Designing a minibinder against TsaE

The target is TsaE, a tRNA threonylcarbamoyladenosine biosynthesis protein from Bacteroidota.

Target sequence: MEISFSLSDINKAAAEFWQYAKDFHVIAFNGGLGAGKTTFTRALCNYLSVEDIVSSPTFSLINEYHFKDETGKEQIIFHSDWYRLQDEEEAIQAGIEDMLAQKQSWCIIEWAERASGLLPENILNVDFFVEDADNRIIRFAP

Starting design, an 88-residue minibinder: DLLPIMRRFAPRVMVAIRGARTSKEILRLFYKQRRKALERAQGLGPARYARLRQILRQVGRRLKAHLEREGTVSYEVLLRMAEEVARQ

Here is the predicted structure of the unmutated complex.
């Protein structure tokens, strides 16, 4: 599947993406520096009415974002950036395996290849592509 | 007794790493096999599952240190690590 978007319609893209992505516990955002991964995560969290400030988890490693779904039930998105991780042991020491065990929530992971040995088989891979200064494409399939 | 599980685990790792070219790749494939072993062990009671999780983590830490020194691992070394940790 593919969605093209600009900054001006990123919220519409995030809403469309979520209708597919909400069925996956683990979602990997793949793409280089400046590909728009954190910006898209912010747009998605805005669409979901997340209560927390959405920021890059490069230094915090794991951010927790809380929102209420359509039924009023409390939900959590974990947002984790693995860029600084050396390997799977460091990831486990830092609590990544415990995060992945939270099956009732969603995990959005940037730089997932840094500890890919911890990933379950059924994940959503989302590839970010830069078309130009203002335009991005995401491609995703199980 | 978790020793039989660990004795089956070591060969699975050796098969998985057969084509690996770097220590980082070996370690990644080890942790992938650890995840699979824990999935297969879901039927253990909580205490035995937690013990297995810790054994596999400790083997991973020893494997990491060994790879940093030697760059590779033999079946005999991996099996010895697994058995020694399981006995502690």
């Amino acid at each position: 599947m593919e969605i093209s978007f600009s900054l001006s319609d990123i919220n519409k893209a995030a809403a469309e993406f979520w209708q597919y992505a909400k069925d996956f516990h683990v979602i990997a955002f793949n793409g280089g520096l400046g590909a728009g991964k954190t910006t898209f995560t912010r747009a998605l969290c805005n669409y979901l009415s997340v209560e927390d400030i959405v920021s890059s988890p490069t230094f915090s490693l794991i951010n927790e974002y809380h929102f209420k779904d359509e039924t009023g039930k409390e939900q959590i998105i974990f947002h984790s950036d693995w860029y600084r991780l050396q390997d799977e042991e460091e990831a486990i020491q830092a609590g990544i395996e415990d995060m992945l065990a939270q099956k009732q929530s969603w995990c959005i992971i940037e730089w997932a290849e840094r500890a890919s040995g911890l990933l379950p088989e059924n994940i959503l891979n989302v590839d970010f592509f830069v078309e130009d200064a203002d335009n991005r494409i995401i491609r995703f399939a199980p | 007794d978790l020793l039989p599980i660990m004795r089956r685990f070591a060969p699975r790792v050796m098969v998985a790493i057969r084509g690996a070219r770097t220590s980082k790749e070996i370690l990644r494939l080890f942790y992938k096999q650890r995840r699979k072993a824990l999935e297969r062990a879901q039927g253990l009671g909580p205490a035995r599952y937690a013990r297995l999780r810790q054994i596999l983590r400790q083997v991973g830490r020893r494997l990491k240190a060994h790879l940093e020194r030697e760059g590779t691992v033999s079946y005999e070394v991996l099996l010895r690590m697994a058995e020694e940790v399981a006995r502690q």

The site on the target combines acidic residues (D87, E88, E89, E97 and D98) with nonpolar ones (I92, L118, L119 and P120), and the binder faces it with helices 2 and 3. Every target residue named here is numbered 86 or higher, and every binder residue 85 or lower. All structures and binding outcomes come from prediction rather than measurement. Each design is made from the best design so far and compared with it.

1. Q: Does L to K at position 38 improve complementarity with the target?
A: No, predicted binding is far worse. L38, on binder helix 2, only grazes target E97, and with lysine the binder has no reliable placement. A positive charge near an acid looks attractive, and the one faint contact does not explain the loss.

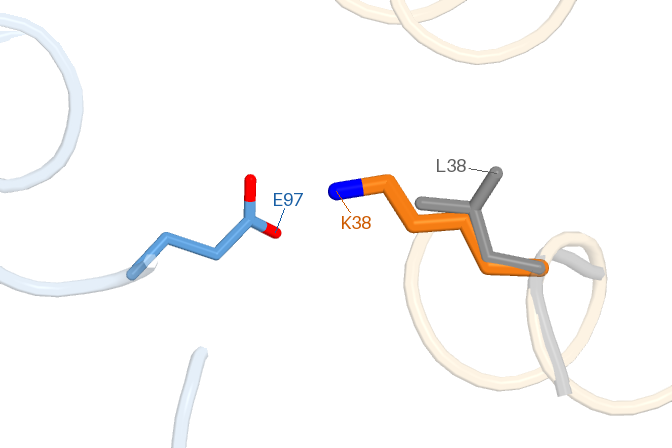
L to K at position 38, overlaid on the earlier pose, with the old side chain gray, the new one orange and target E97 blue. Throughout, dashed lines are the polar contacts of just the one model drawn; only those that persist from model to model count as bonds in the text.

2. Q: How does R to K at position 28 alter the interaction between binder and target?
A: It leaves the predicted interaction about the same. On helix 2, R28 rests against target E88 and S116. Lysine keeps the E88 contact and trades S116 for a hydrogen bond to the E113 backbone, so either long, positive side chain seems to serve. R28 stays.

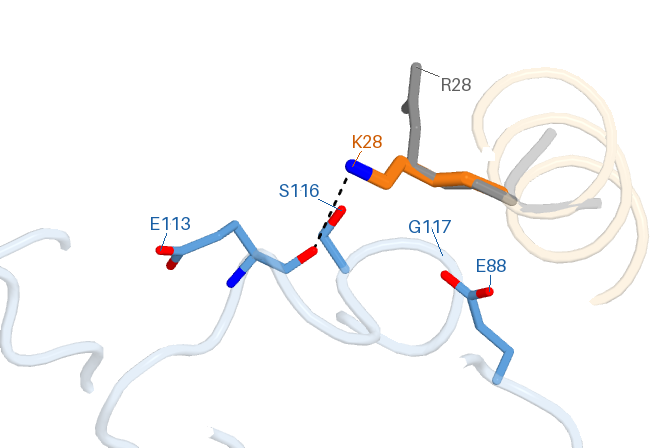
R to K at position 28, with target E88, E113, S116 and G117.

3. Q: I need a binder at least as good as the best design so far. Does K to A at position 64 clear that bar?
A: No, it is predicted to fall short. K64, on helix 3, forms a salt bridge with target D87. Alanine has neither the charge nor the reach for this, which may be why the binder's position becomes uncertain.

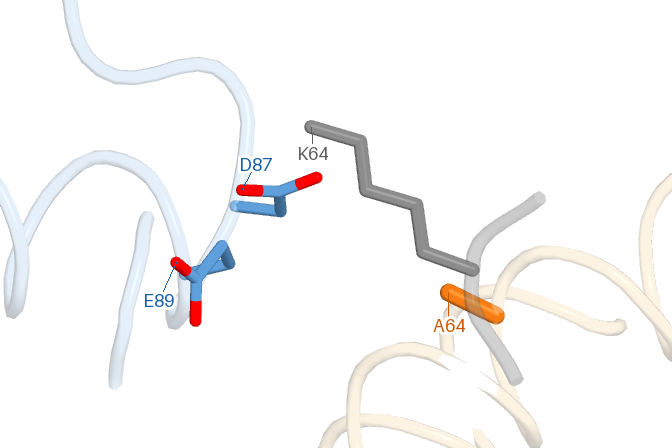
K to A at position 64, with target D87 and E89.

4. Q: Does V to A at position 85 improve the fit at the interface?
A: No, predicted binding is essentially unchanged. Neither side chain at this helix 4 position makes a lasting contact with the target. Binder K64 picks up a contact with target E89, without evident benefit, and V85 stays.

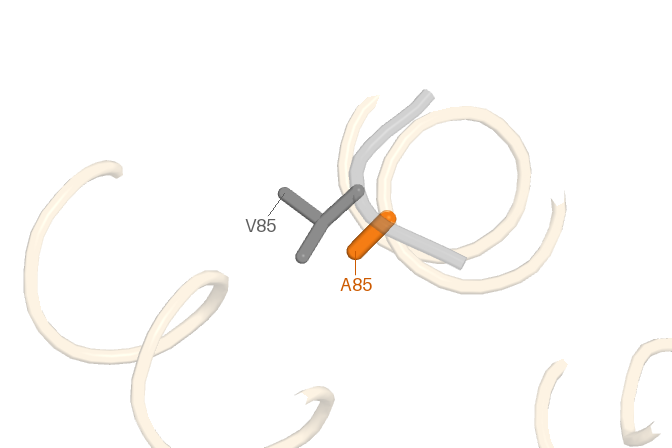
V to A at position 85, with no target residue near enough to show.

5. Q: How do R to V at position 28 and Y to F at position 31 together alter the interaction?
A: The predicted interaction is greatly diminished. On helix 2, R28 touches target E88 and S116, while Y31 lies against E88, E89, I92 and L118 and hydrogen bonds to E89. The pair removes a charge and a hydroxyl beside acidic residues, and no dependable complex emerges. Either substitution, or both, could be responsible.

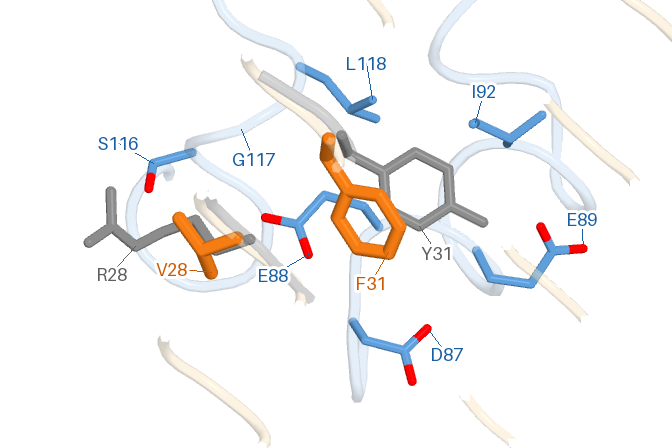
R to V at position 28 and Y to F at position 31, overlaid on the earlier pose, with target residues including E88, E89, I92, S116 and L118.

6. Q: Does R to Y at position 34 at least match the best design so far?
A: Yes, and it is predicted to surpass it. R34, on helix 2, forms a salt bridge with target E97. Tyrosine hydrogen bonds to that acid and sits against both it and I92, while binder K32 gains contact with target G117. A ring with a polar tip seems to suit this border between nonpolar and charged surface. Y34 is carried forward.

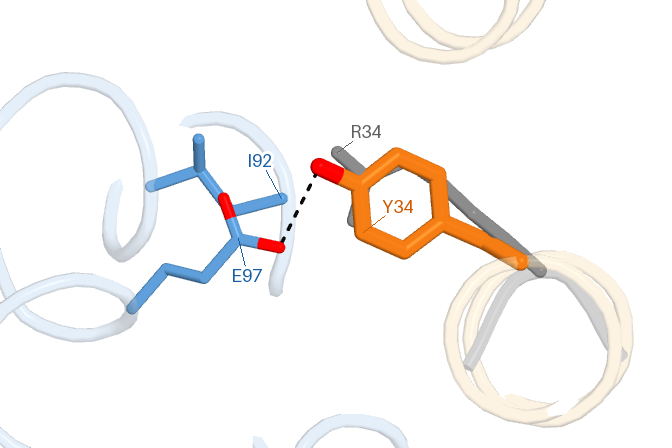
R to Y at position 34, with target I92 and E97.

7. Q: Does K to H at position 64 improve complementarity with the target?
A: No, predicted binding worsens. In the best design so far, K64 forms salt bridges with both target D87 and E89. Histidine, shorter and mostly neutral, reaches only D87, with a hydrogen bond. Contacts along helix 2 also shift, but the lost charge pairing is a likely cost.

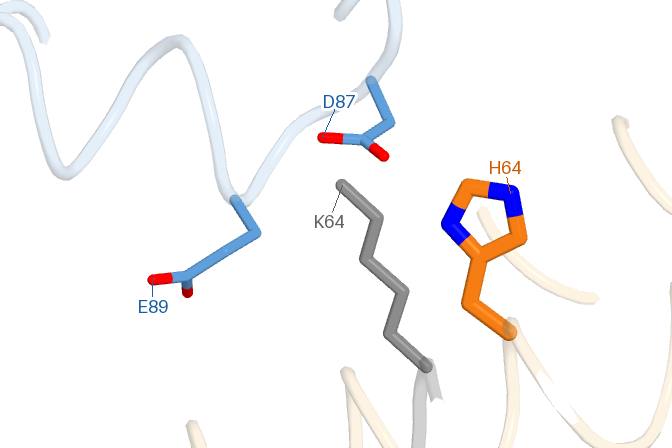
K to H at position 64, with target D87 and E89.

8. Q: What does Y to F at position 34 do to the interaction?
A: The predicted interaction is sharply diminished, and the binder cannot be placed with confidence. Phenylalanine keeps the ring that meets target I92 but lacks the hydroxyl. Since that is the only difference, the hydrogen bond to target E97 appears important.

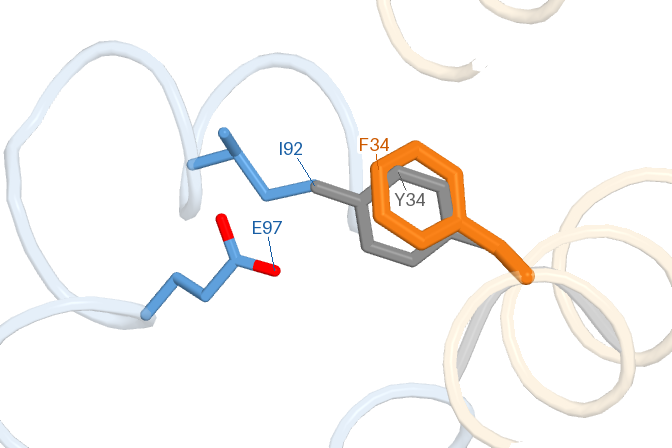
Y to F at position 34, overlaid on the earlier pose, with target I92 and E97.

9. Q: Does L to D at position 27 clear the bar set by the best design so far?
A: No, it is predicted to fall far short. L27, on helix 2, leans on target D87. Aspartate puts a negative charge beside that acid, and no clear binding arrangement results. Repulsion, the loss of leucine's bulk, or both could account for this.

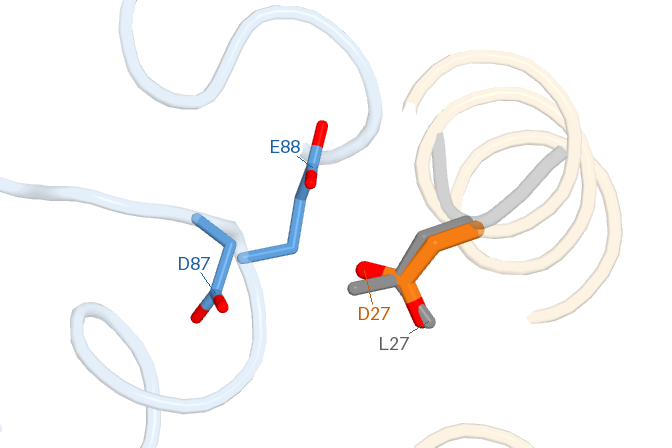
L to D at position 27, with target D87 and E88.

10. Q: Do L to M at position 27 and R to L at position 53 improve complementarity?
A: No, predicted binding is much worse, with no trustworthy model of the complex. L27 touches target D87, and R53, on helix 3, forms salt bridges with target E97 and D98. Leucine cannot make those bridges, but the effect of losing them cannot be separated from that of methionine at 27.

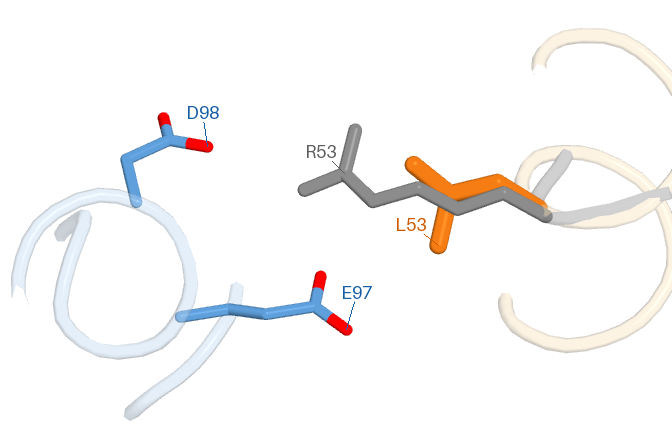
R to L at position 53, overlaid on the earlier pose, with target E97 and D98.

11. Q: How does K to R at position 32 alter the interaction?
A: The predicted interaction is enhanced. Both side chains reach from helix 2 to target G117, so the contacts do not explain the gain. Arginine's broad, flat end may simply lie better against the surface at a glycine. R32 is carried forward with Y34.

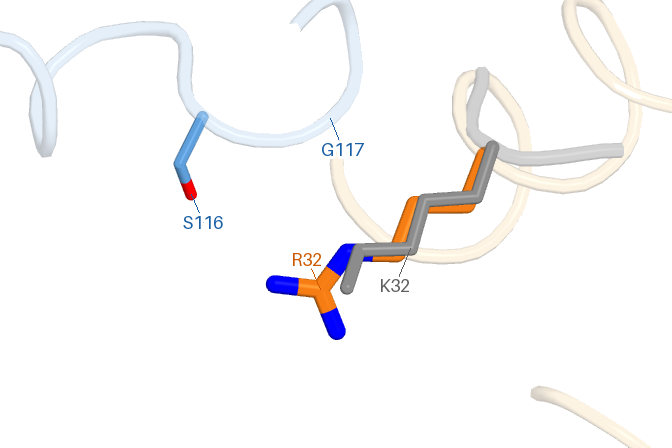
K to R at position 32, with target S116 and G117.

12. Q: Is a design with Y to R at position 34 at least as good as the best design so far?
A: No, its predicted binding falls far short. Arginine restores the salt bridge with target E97 but gives up I92. Elsewhere, binder Y31 and R57 gain polar contacts with target E89 while K64 loses its bridge there, and R32 exchanges packing for a backbone hydrogen bond with target G117. Charge pairing at 34 seems a poor replacement for tyrosine's ring and hydroxyl.

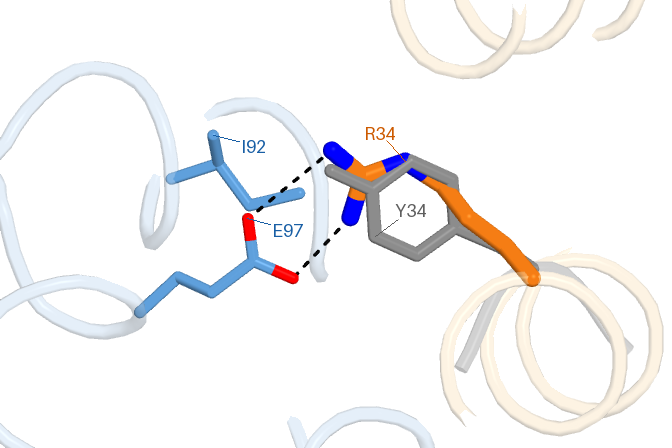
Y to R at position 34, with target I92 and E97.

13. Q: Does Y to W at position 31 improve the fit at the interface?
A: No, predicted binding worsens greatly. Tryptophan keeps target E88, E89 and I92 but loses L118. Binder L27 and K64 stop packing against target D87, and R28 leaves E88. The larger ring may displace its neighbours, and new salt bridges from binder K36 to target E121 and from R61 to E89 do not compensate.

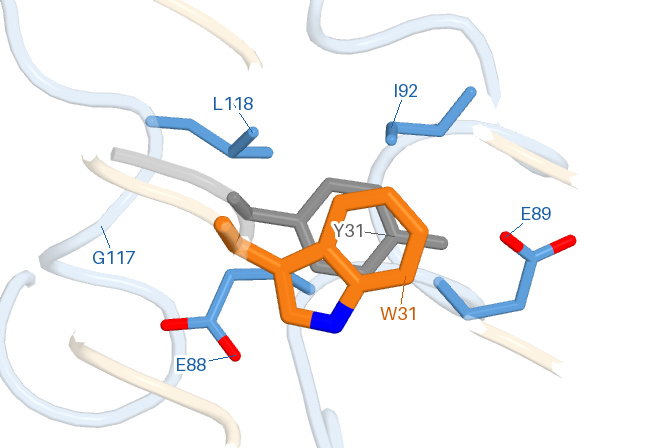
Y to W at position 31, with target E88, E89, I92, G117 and L118.

14. Q: How does L to G at position 27 change the interaction?
A: The predicted interaction is greatly diminished, leaving the binder without a well-defined position. Glycine removes the side chain that meets target D87 and may also loosen helix 2. It adds no charge, so repulsion alone cannot explain every loss at this position.

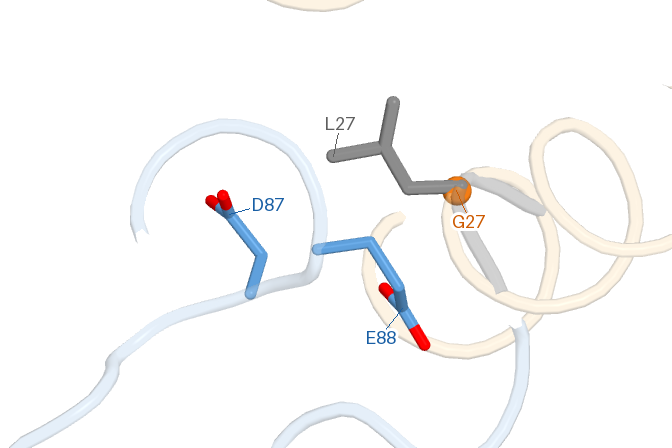
L to G at position 27, overlaid on the earlier pose, with target D87 and E88.

15. Q: Does R to Y at position 57 measure up to the best design so far?
A: No, it is predicted to fall short. R57, on helix 3, lies against target I92. Tyrosine keeps that contact and adds packing and a hydrogen bond with E89, which binder R61 now also bridges. However, binder L27 and R28 lose target D87 and E88, so the local gains may come at the expense of helix 2.

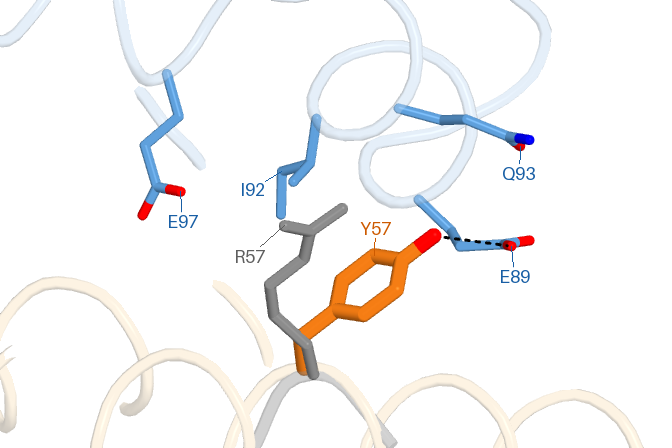
R to Y at position 57, with target E89, I92, Q93 and E97.

16. Q: Do K to Q at position 24 and K to Y at position 64 improve complementarity?
A: No, predicted binding is far worse. On helix 2, glutamine loses K24's faint contact with target Q86. Y64 only brushes target D87, where lysine bridges D87 and E89. Binder L27, R28 and Y31 also lose contacts, although R57 and R61 gain bridges to E89. Position 64 is the likelier cause, but neither substitution is tested alone.

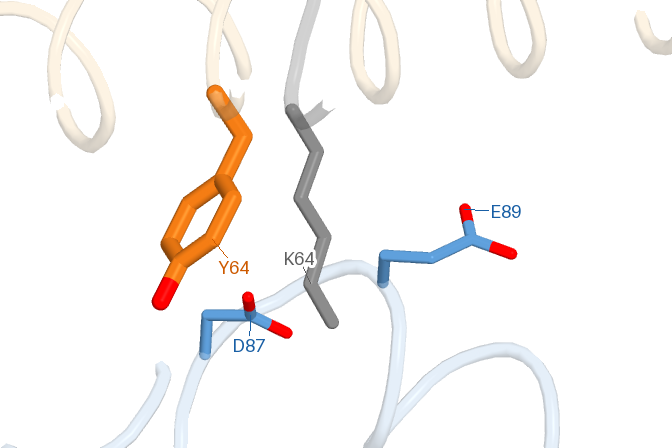
K to Y at position 64, with target D87 and E89.

17. Q: What does K to R at position 64 do to the interaction?
A: The predicted interaction is strongly diminished. Arginine keeps the salt bridge with target D87 but misses E89, and binder L27 and R28 lose target D87 and E88. New salt bridges from binder K36 and R61 do not make up the difference. Charge alone is apparently insufficient here, and lysine's compact tip may fit the two acids better.

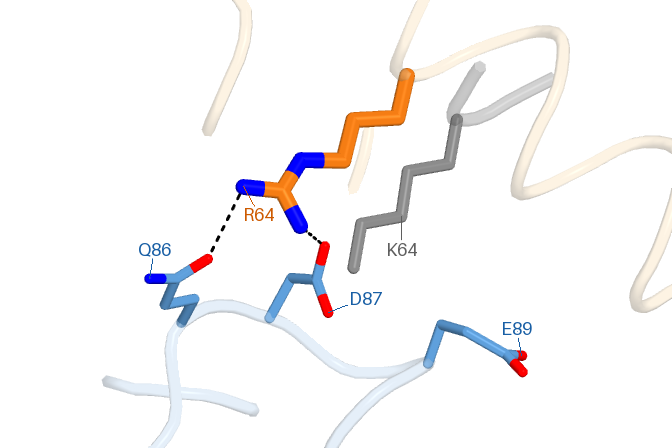
K to R at position 64, with target Q86, D87 and E89.

18. Q: Do R to E at position 8 and Q to E at position 42 together at least match the best design so far?
A: Yes, and they are predicted to surpass it. Neither position 8, on helix 1, nor position 42, on helix 2, holds a contact with the target before or after, so contacts offer no explanation. Added acids might stabilize this very positive binder, but neither can be credited alone. Both are carried forward.

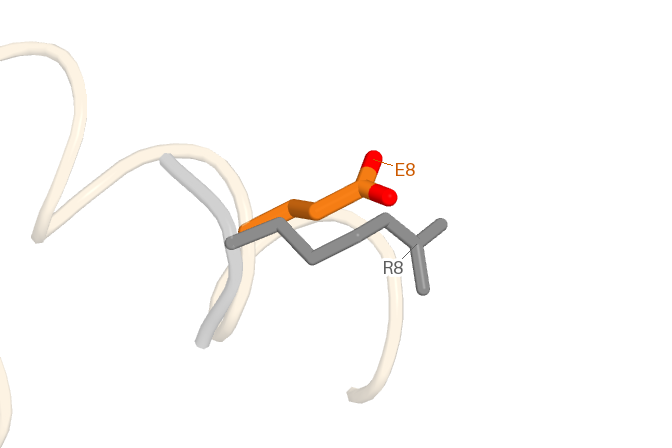
R to E at position 8, with no target residue near enough to show.

19. Q: Does R to H at position 57 improve complementarity with the target?
A: No, predicted binding is much worse. In the best design so far, R57 lies against target I92 and also forms a salt bridge with E97. Histidine keeps only I92, while binder R53 takes up a bridge to E97. As with tyrosine here, a ring seems unable to replace a long, flexible, positive side chain.

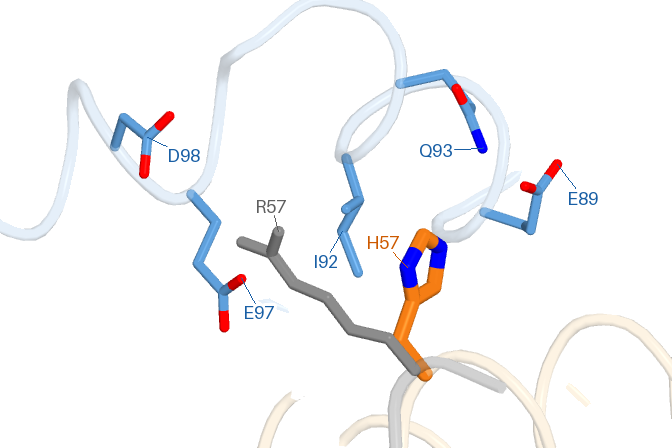
R to H at position 57, with target E89, I92, Q93, E97 and D98.

The best design overall is design 18, which is predicted to bind far better than the start. It carries R to E at position 8, K to R at position 32, R to Y at position 34 and Q to E at position 42.

Final sequence: DLLPIMREFAPRVMVAIRGARTSKEILRLFYRQYRKALERAEGLGPARYARLRQILRQVGRRLKAHLEREGTVSYEVLLRMAEEVARQ

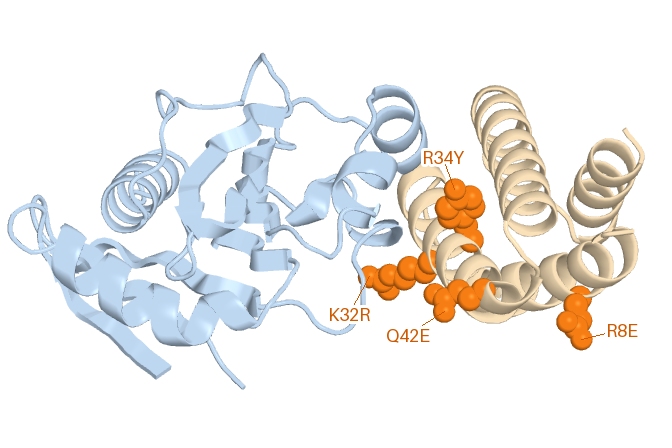
The final complex, with the target pale blue, the binder pale orange and the side chains that differ from the start as orange spheres.

Against this target, the predictions favor a binder that covers the nonpolar patch around I92 and L118 while pairing with the surrounding acids. On helix 2, they favor tyrosine at 34, with its ring against target I92 and its hydroxyl bonded to E97, and tyrosine at 31, spanning E88, E89, I92 and L118. Leucine suits position 27 beside target D87, arginine or lysine suits 28 beside E88, and arginine is preferred to lysine at 32 beside G117. Binder R35 meets target L119 and P120, although no alternative is tested.

On helix 3, the predictions favor arginine at 57, reaching target I92 and E97, and specifically lysine at 64, bridging D87 and E89. Binder R61, also untested, rests against target E89. Away from the interface, the glutamates at 8 and 42 are favored as a pair.

The predictions argue against aspartate or glycine at 27, tryptophan at 31, phenylalanine or arginine at 34, lysine at 38, and tyrosine or histidine at 57. Even similar side chains can be poor replacements, as arginine at 64 shows, and new salt bridges bring no predicted gain in designs where helix 2 loses its contacts with target D87 and E88.